# Mutating a minibinder against the proteasome lid subunit RPN8/RPN11

The target is a protein from Bacillales annotated as proteasome lid subunit RPN8/RPN11, and the sequence used may represent one domain of it. The binder is a helical miniprotein of 79 residues.

Target sequence: MVFRIRESTYKAMIKHCLGQRPYEACGLLSGKNGQTDTLWEMKNILCSPTSFAMDEVQLRQTFKKMEKSGGRLTGIYHSHPTGPPRPSSTDIANATYPEAVYLIVSLAQTTPSVGCYRILGKSQVIPLSLNILSG

Starting binder sequence: QKKLSEAQKKFMDALKKFIKENYNEKDLSEEEKAAVKVLQDPEGFANLPEEFKKLSPKQKKAMMEVIAEFSKAKDEAAQ

Co-folded model of the target and the binder:
Amino acid sequence: MVFRIRESTYKAMIKHCLGQRPYEACGLLSGKNGQTDTLWEMKNILCSPTSFAMDEVQLRQTFKKMEKSGGRLTGIYHSHPTGPPRPSSTDIANATYPEAVYLIVSLAQTTPSVGCYRILGKSQVIPLSLNILSG
Amino acid sequence: QKKLSEAQKKFMDALKKFIKENYNEKDLSEEEKAAVKVLQDPEGFANLPEEFKKLSPKQKKAMMEVIAEFSKAKDEAAQ
Repeated sequence: MVFRIRESTYKAMIKHCLGQRPYEACGLLSGKNGQTDTLWEMKNILCSPTSFAMDEVQLRQTFKKMEKSGGRLTGIYHSHPTGPPRPSSTDIANATYPEAVYLIVSLAQTTPSVGCYRILGKSQVIPLSLNILSG
Repeated sequence: QKKLSEAQKKFMDALKKFIKENYNEKDLSEEEKAAVKVLQDPEGFANLPEEFKKLSPKQKKAMMEVIAEFSKAKDEAAQ
């Protein structure tokens, strides 16, 4: 129960989240062969420090690009500019991709921290370890 | 001039009320004054990531603390 991500992809995710402060940032992650290697930045259409939503048109276009590249959805991330690296009750209620890993990027501390979860329902939030791979 | 969405307008109205109720202008540091000014300006709020980048490290910290206190107050009110 480990989420595997390339270091370059991980750093790009952190950079995106920091660059969108104080708004929540969000995006998709994809990969092949059991590791995440591609970041897809998404626009937070709520433009809010405390909530996020993705544009449905951008989502569909991104899934098409992902499929063309031969990758599959592995994760969905968003940032908590001031909150902990854990999903809120709203995050849990809004999780619609049970096969994806949810990454919560907390920027509350000087050093960003990330929590990884499978979200299968209100009582089924399963934490995963994060493994950052070289490259 | 950028237009705020309805969600952004609601957020700004709630934030403005929160600031008025919880901060006294005489007691604000210079860093807090700068942060509050951006948060209460419709043009600033519509382009908040770019405005945030212009802030000093102390001003950035002050802005994040104001947002954190507002978010905490929102969560407590929803309980």

The site consists mostly of loops and spans three stretches of the target: G19 to Y23, L46 to S51, and P81 to G83. The starting binder meets it with helices 1, 3 and 4. All structures and effects on binding described here are a model's predictions, plausible but never measured. Each design is made from, and compared with, the best design so far, called the incumbent.

## Helices 4 and 1 on either side of the site

The first mutation is M64L, in binder helix 4, where methionine rests against target P22 and P81. With the starting design as the baseline, M64L raises predicted affinity. The leucine lies against target T82 instead, and its shorter, less flexible side chain may fit this surface at a lower cost in ordering. M64L is carried forward.

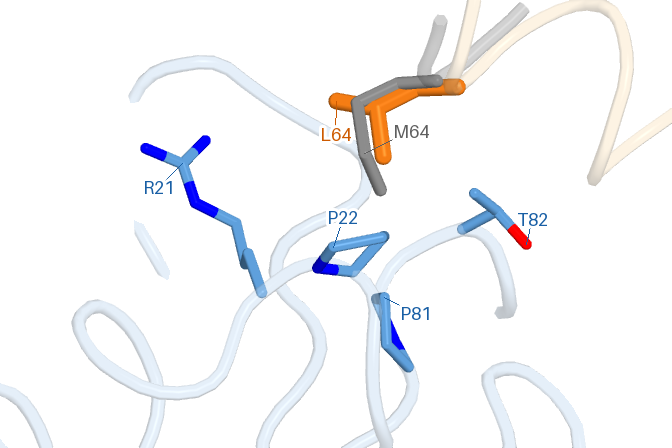
Binder M64L near target R21, P22, P81 and T82, with the old side chain in gray, the new one in orange and target residues in blue. The close-ups each come from a single predicted structure, whose polar contacts are dashed; the description keeps to bonds found in a majority of the models.

A7Y replaces an alanine in helix 1 that has no steady contact with the target. The modelled complex binds more tightly than the incumbent. Tyrosine reaches target L46 and S48 and hydrogen bonds to S48 and S51. Its ring probably covers surface that alanine could not reach, while its hydroxyl suits the serines. A7Y is retained.

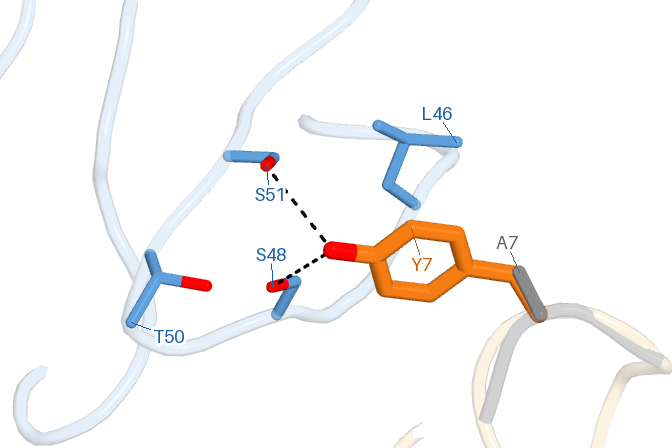
Binder A7Y with target L46, S48, T50 and S51.

## Helix 3 and the target loop around P22

F52Y adds a hydroxyl to a helix 3 ring that lies against target R21 and P22. One would expect this variant to bind about as tightly as the incumbent. Tyrosine keeps the packing and hydrogen bonds to R21, which binder L64 now also touches. The new bond may only repay the cost of taking the hydroxyl out of water. F52 stays.

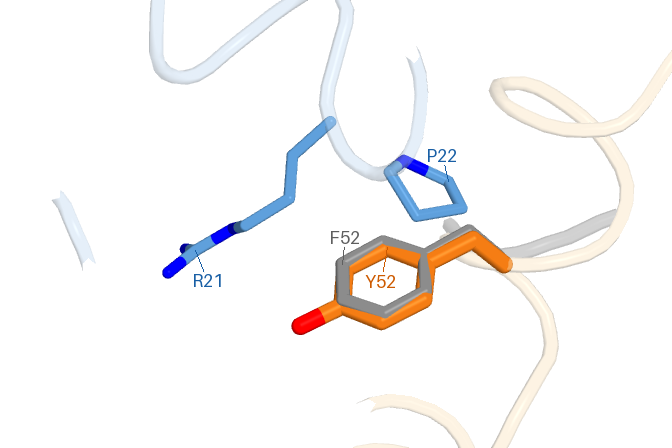
Binder F52Y with target R21 and P22.

L48K changes a helix 3 leucine in contact with target P22 and Y23. For this variant, predicted affinity declines. Lysine touches the same residues, and binder M63 gains contact with P22. Helix 1, however, loses the hydrogen bonds from Y7 to target S51 and from Q8 to the target C47 backbone, along with F11's contact with target T50. A charged side chain probably sits poorly on these rings and shifts the binder.

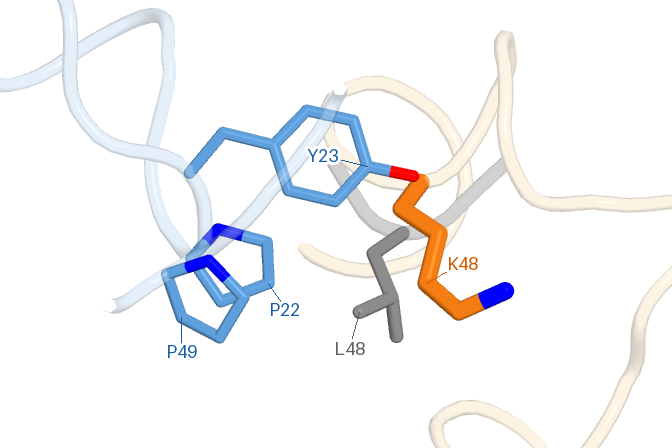
Binder L48K with target P22, Y23 and P49.

## Helix 4 at target T82

A68P replaces a helix 4 alanine that sits against target T82. Relative to the incumbent, it sharply lowers predicted affinity, and the model cannot place the binder reliably. Proline lacks the amide hydrogen needed within a helix, so distortion of helix 4 is a likely cause.

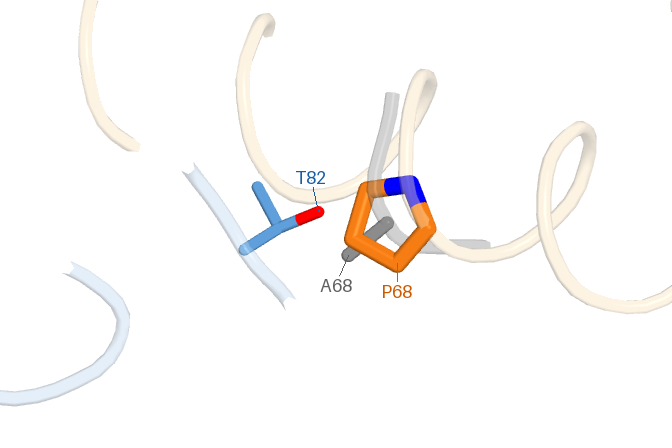
Binder A68P with target T82.

A68Q puts a longer, polar side chain at the same contact with T82. The resulting complex is predicted to bind less tightly than the incumbent, although glutamine keeps the contact and hydrogen bonds to the T82 backbone. Together, the results at position 68 suggest a preference for a small residue that supports the helix.

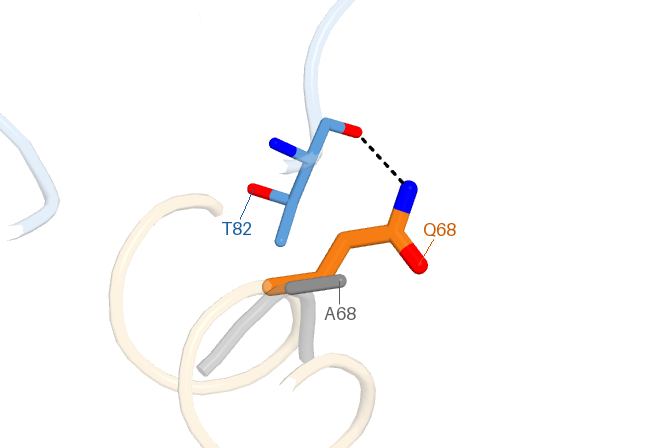
Binder A68Q with target T82.

## Side chains around target P22, Y23 and C47

L48Q substitutes a neutral amide for the leucine on target P22 and Y23. One would expect weaker binding than with the incumbent. Glutamine still touches both residues, but the backbone hydrogen bond between binder A46 and target Y23 disappears. Since lysine also falls short, the position appears to need a nonpolar side chain, and removing the charge is not enough.

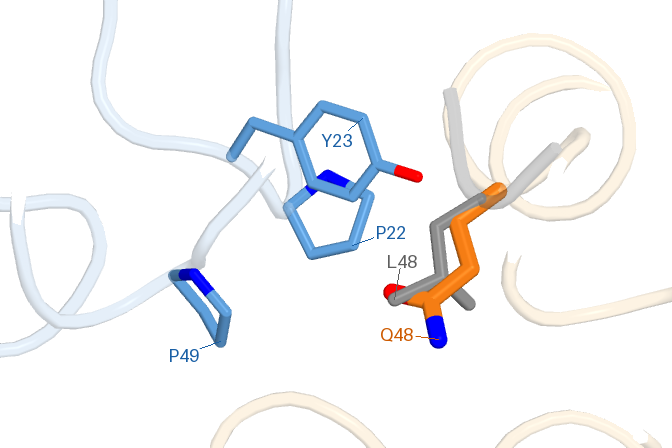
Binder L48Q with target P22, Y23 and P49.

L64H exchanges the helix 4 leucine beside target T82 for histidine. Predicted affinity drops steeply, and no dependable binding arrangement emerges. A flat, polar ring may be unable to fill the space that suits leucine.

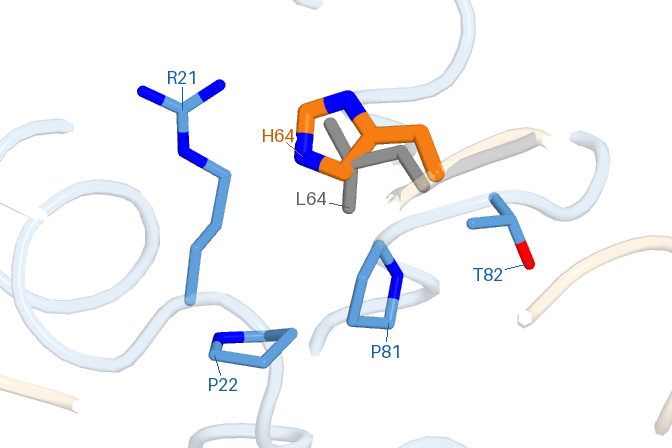
Binder L64H, overlaid on the earlier design's pose, with target R21, P22, P81 and T82.

Q8L changes a helix 1 glutamine that, in the incumbent, hydrogen bonds to the backbone of target C47. The mutation greatly lowers predicted affinity and leaves the binder's position uncertain. Leucine's side chain cannot form that bond and might cover a polar backbone group without giving it a partner.

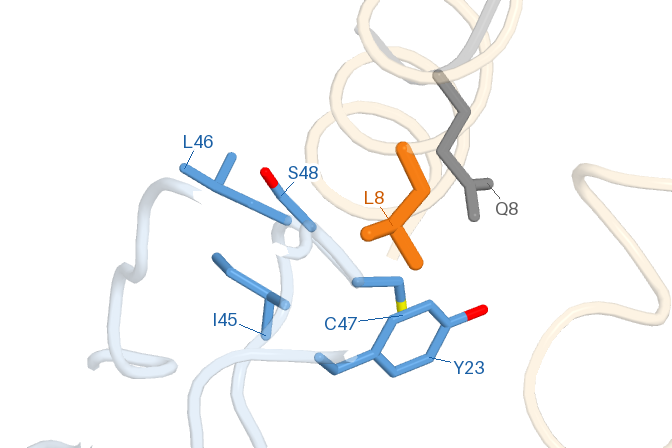
Binder Q8L, overlaid on the earlier design's pose, with target Y23, I45, L46, C47 and S48.

F45M alters a helix 3 residue whose backbone hydrogen bonds to target Y23. This complex is predicted to bind less tightly than the incumbent. The bond survives, but binder A46 loses its own backbone bond to Y23, and binder F11 loses contact with target T50. The phenylalanine ring may therefore act indirectly, holding neighboring parts of the binder in place.

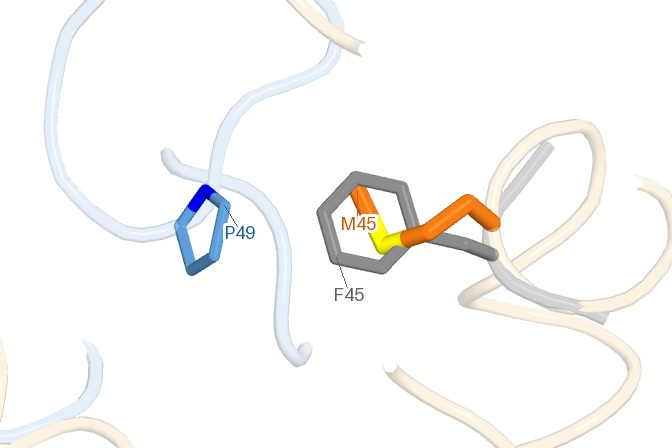
Binder F45M with target P49.

F52D replaces the ring against target R21 and P22 with a short acidic side chain. One would expect far weaker binding, and the model finds no convincing placement. Although aspartate could in principle pair with arginine, it gives up the broad surface that both phenylalanine and tyrosine offer, which probably matters more.

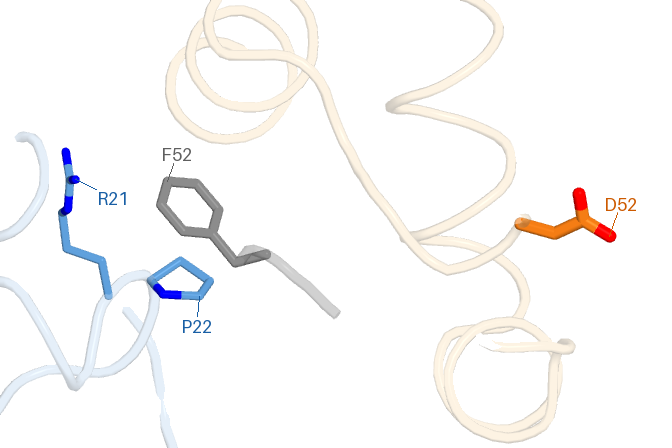
Binder F52D, overlaid on the earlier design's pose, with target R21 and P22.

L64I swaps the leucine at target T82 for its isomer. Predicted affinity declines. Isoleucine only grazes target R21, P22, P81 and T82, perhaps because it branches closer to the backbone. Shape appears to matter here as well as nonpolar character.

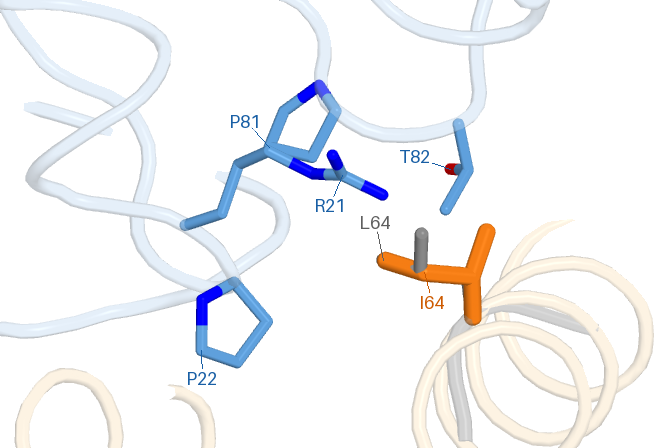
Binder L64I with target R21, P22, P81 and T82.

Q8N shortens the side chain bonded to the target C47 backbone while keeping its amide. With the incumbent as the baseline, it lowers predicted affinity. Asparagine hydrogen bonds to the backbone of both L46 and C47, so the contacts do not explain the decline. Glutamine's greater reach may allow a more relaxed fit.

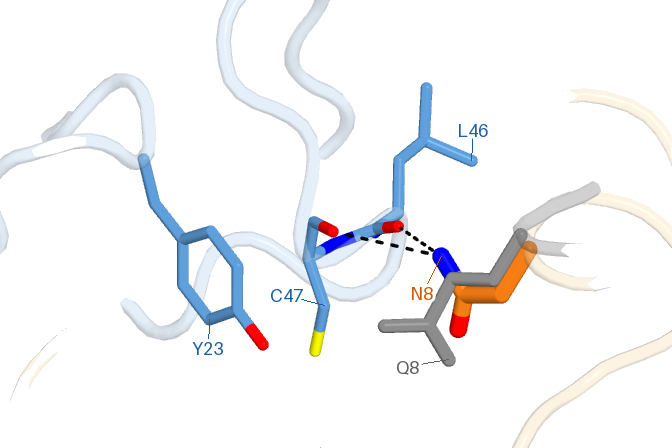
Binder Q8N with target Y23, L46 and C47.

## The edges and center of the interface

M12H/E30D/P49R/S71R changes several positions together. Binder M12 in helix 1 and E30 in helix 2 have no steady target contact, binder P49 in helix 3 lies against target Q20 and Y23, and binder S71 in helix 4 only brushes target T50. The modelled complex binds more tightly than the incumbent.

H12 and D30 likewise make no steady contact. R49 keeps the proline's contacts and adds a hydrogen bond to Q20, while R71 lies along T50 and hydrogen bonds to the side chain and backbone of target T82. Binder L64 gains contact with target P22, whereas Q8 loses its bond to target C47, and F45 and A46 lose their backbone bonds to target Y23. The arginines' long reach is a plausible source of the gain, but no mutation is tested alone. The whole set is carried forward.

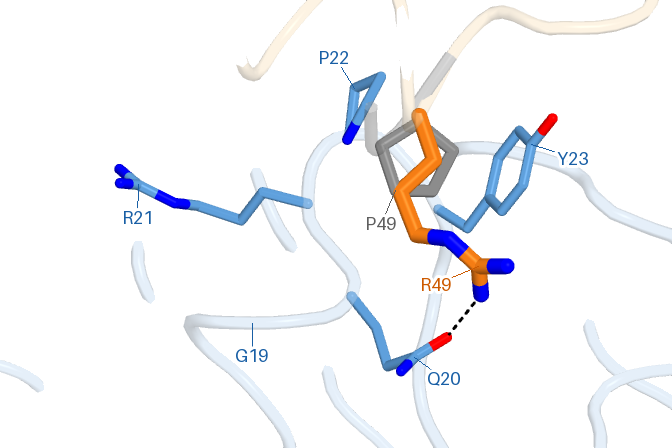
Binder P49R with target G19, Q20, R21, P22 and Y23.

F11L/L48D/F52Q/A68Q changes binder residues across all three stretches of the site. F11 in helix 1 contacts target P49 and T50, and F52 contacts target R21 and P22. L48 lies on target P22 and Y23, now with a backbone hydrogen bond to Y23, and A68 meets target T82. One would expect this variant to bind far more weakly, and its placement is unreliable. The loss of nonpolar surface is a likely cause. A68Q was unfavorable alone in an earlier incumbent, but its share here is unknown.

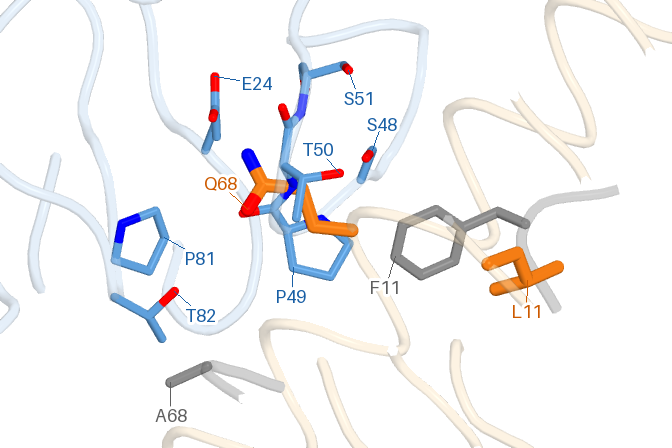
Binder F11L and A68Q, overlaid on the earlier design's pose, with target E24, S48, P49, T50, S51, P81 and T82.

F52Y is next made in the present incumbent, where the phenylalanine still lies against target R21 and P22. Predicted affinity falls sharply, and the model cannot settle on a trustworthy complex. The same mutation was about neutral before M12H/E30D/P49R/S71R. The altered interface may leave less room for a hydroxyl, although no reliable contacts are available to confirm this.

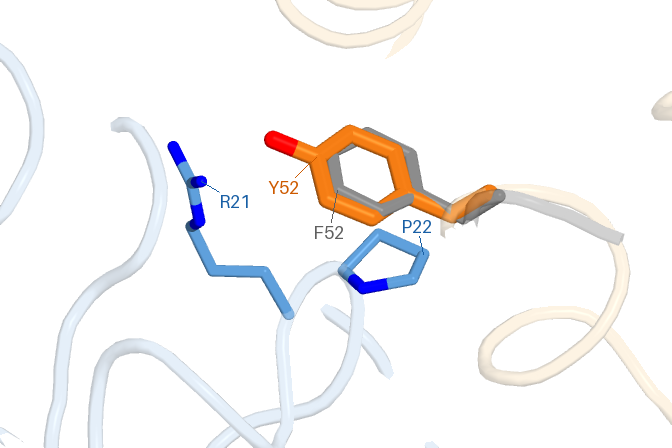
Binder F52Y, overlaid on the earlier design's pose, with target R21 and P22.

F11I/R49N/F52L/R71Q replaces the rings that meet target P49 and T50 (binder F11) and target R21 and P22 (binder F52), together with the arginines bonded to target Q20 and T82. Against the incumbent, the set greatly lowers predicted affinity, with no well-defined bound position. Smaller side chains probably sacrifice both packing and reach, but their effects cannot be separated.

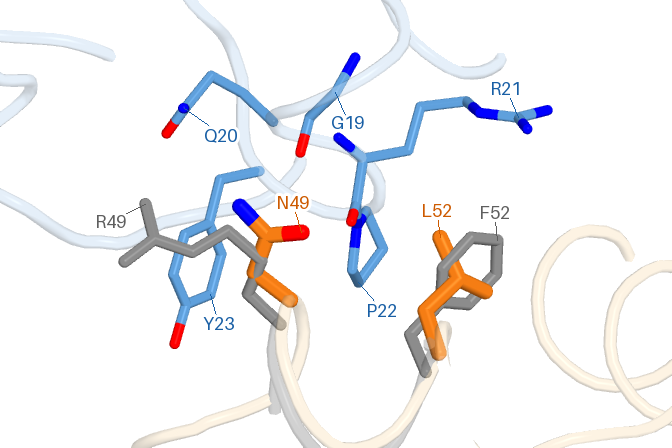
Binder R49N and F52L, overlaid on the earlier design's pose, with target G19, Q20, R21, P22 and Y23.

## Along helix 4

P57E changes a proline near the start of helix 4 that has no steady target contact. The complex is predicted to bind more tightly than the incumbent. Glutamate makes no steady contact either, so the contacts offer no explanation. It might stabilize the start of the helix or offset nearby positive charge. P57E is retained.

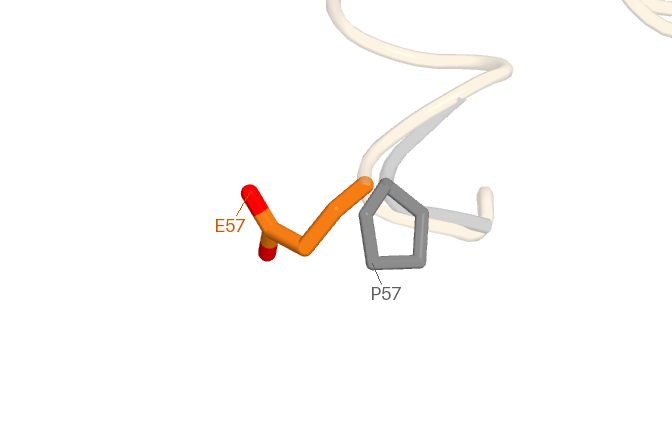
Binder P57E, with no target residue close enough to be drawn.

L64H is then made in this incumbent, whose leucine touches both target P22 and T82. One would expect far weaker binding, and the binder again lacks a reliable placement. The same result in two backgrounds supports the inference that a polar ring is ill suited to this space.

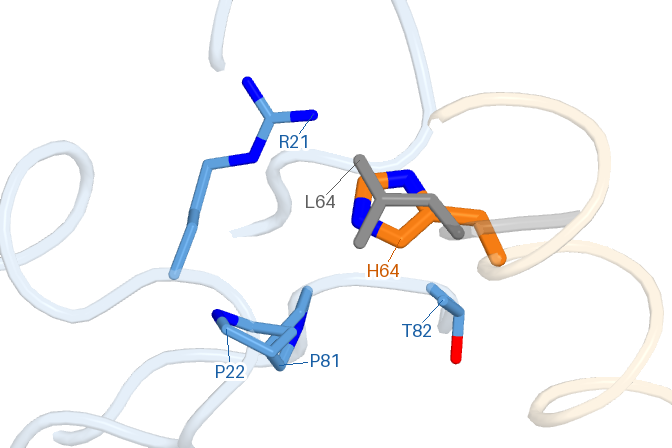
Binder L64H with target R21, P22, P81 and T82.

## The complete interface

The best design overall carries A7Y/M12H/E30D/P49R/P57E/M64L/S71R. It is predicted to bind far better than the starting design, and its interface is modelled with confidence.

Final binder sequence: QKKLSEYQKKFHDALKKFIKENYNEKDLSDEEKAAVKVLQDPEGFANLREEFKKLSEKQKKAMLEVIAEFRKAKDEAAQ

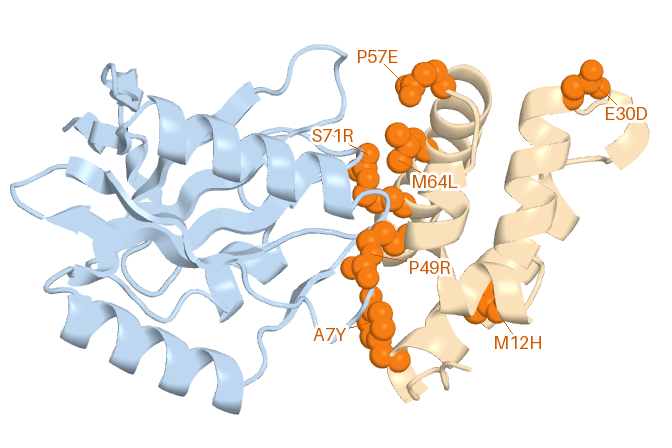
The whole final complex, with the target in pale blue, the binder in pale orange and side chains that differ from the start as orange spheres.

## What the predictions favor

The predictions favor a nonpolar center built around target P22, Y23, P49 and T82. On the binder, this means leucine at 48 and 64, phenylalanine at 52 and a small alanine at 68, with phenylalanine at 45 as likely support. F11 and I67 complete this surface, although F11 is changed only in combinations and I67 is never varied.

At the edges, the favored side chains are long enough to both pack and hydrogen bond: tyrosine at 7 for target L46, S48 and S51, arginine at 49 for target Q20, and arginine at 71 for target T50 and T82. The arginines are supported only as part of a set. Glutamine is preferred at 8, though its bond to target C47 does not persist, and glutamate is preferred at 57 without a steady contact. Binder K60 remains close to the like charge of target R21, a possible liability that is untested.

The predictions argue against polar or charged replacements at 48, 52 and 64, isoleucine at 64, and proline or glutamine at 68. An added hydrogen bond does not by itself improve predicted binding, and a mutation tolerated in one design, such as F52Y, may be strongly disfavored once other positions change.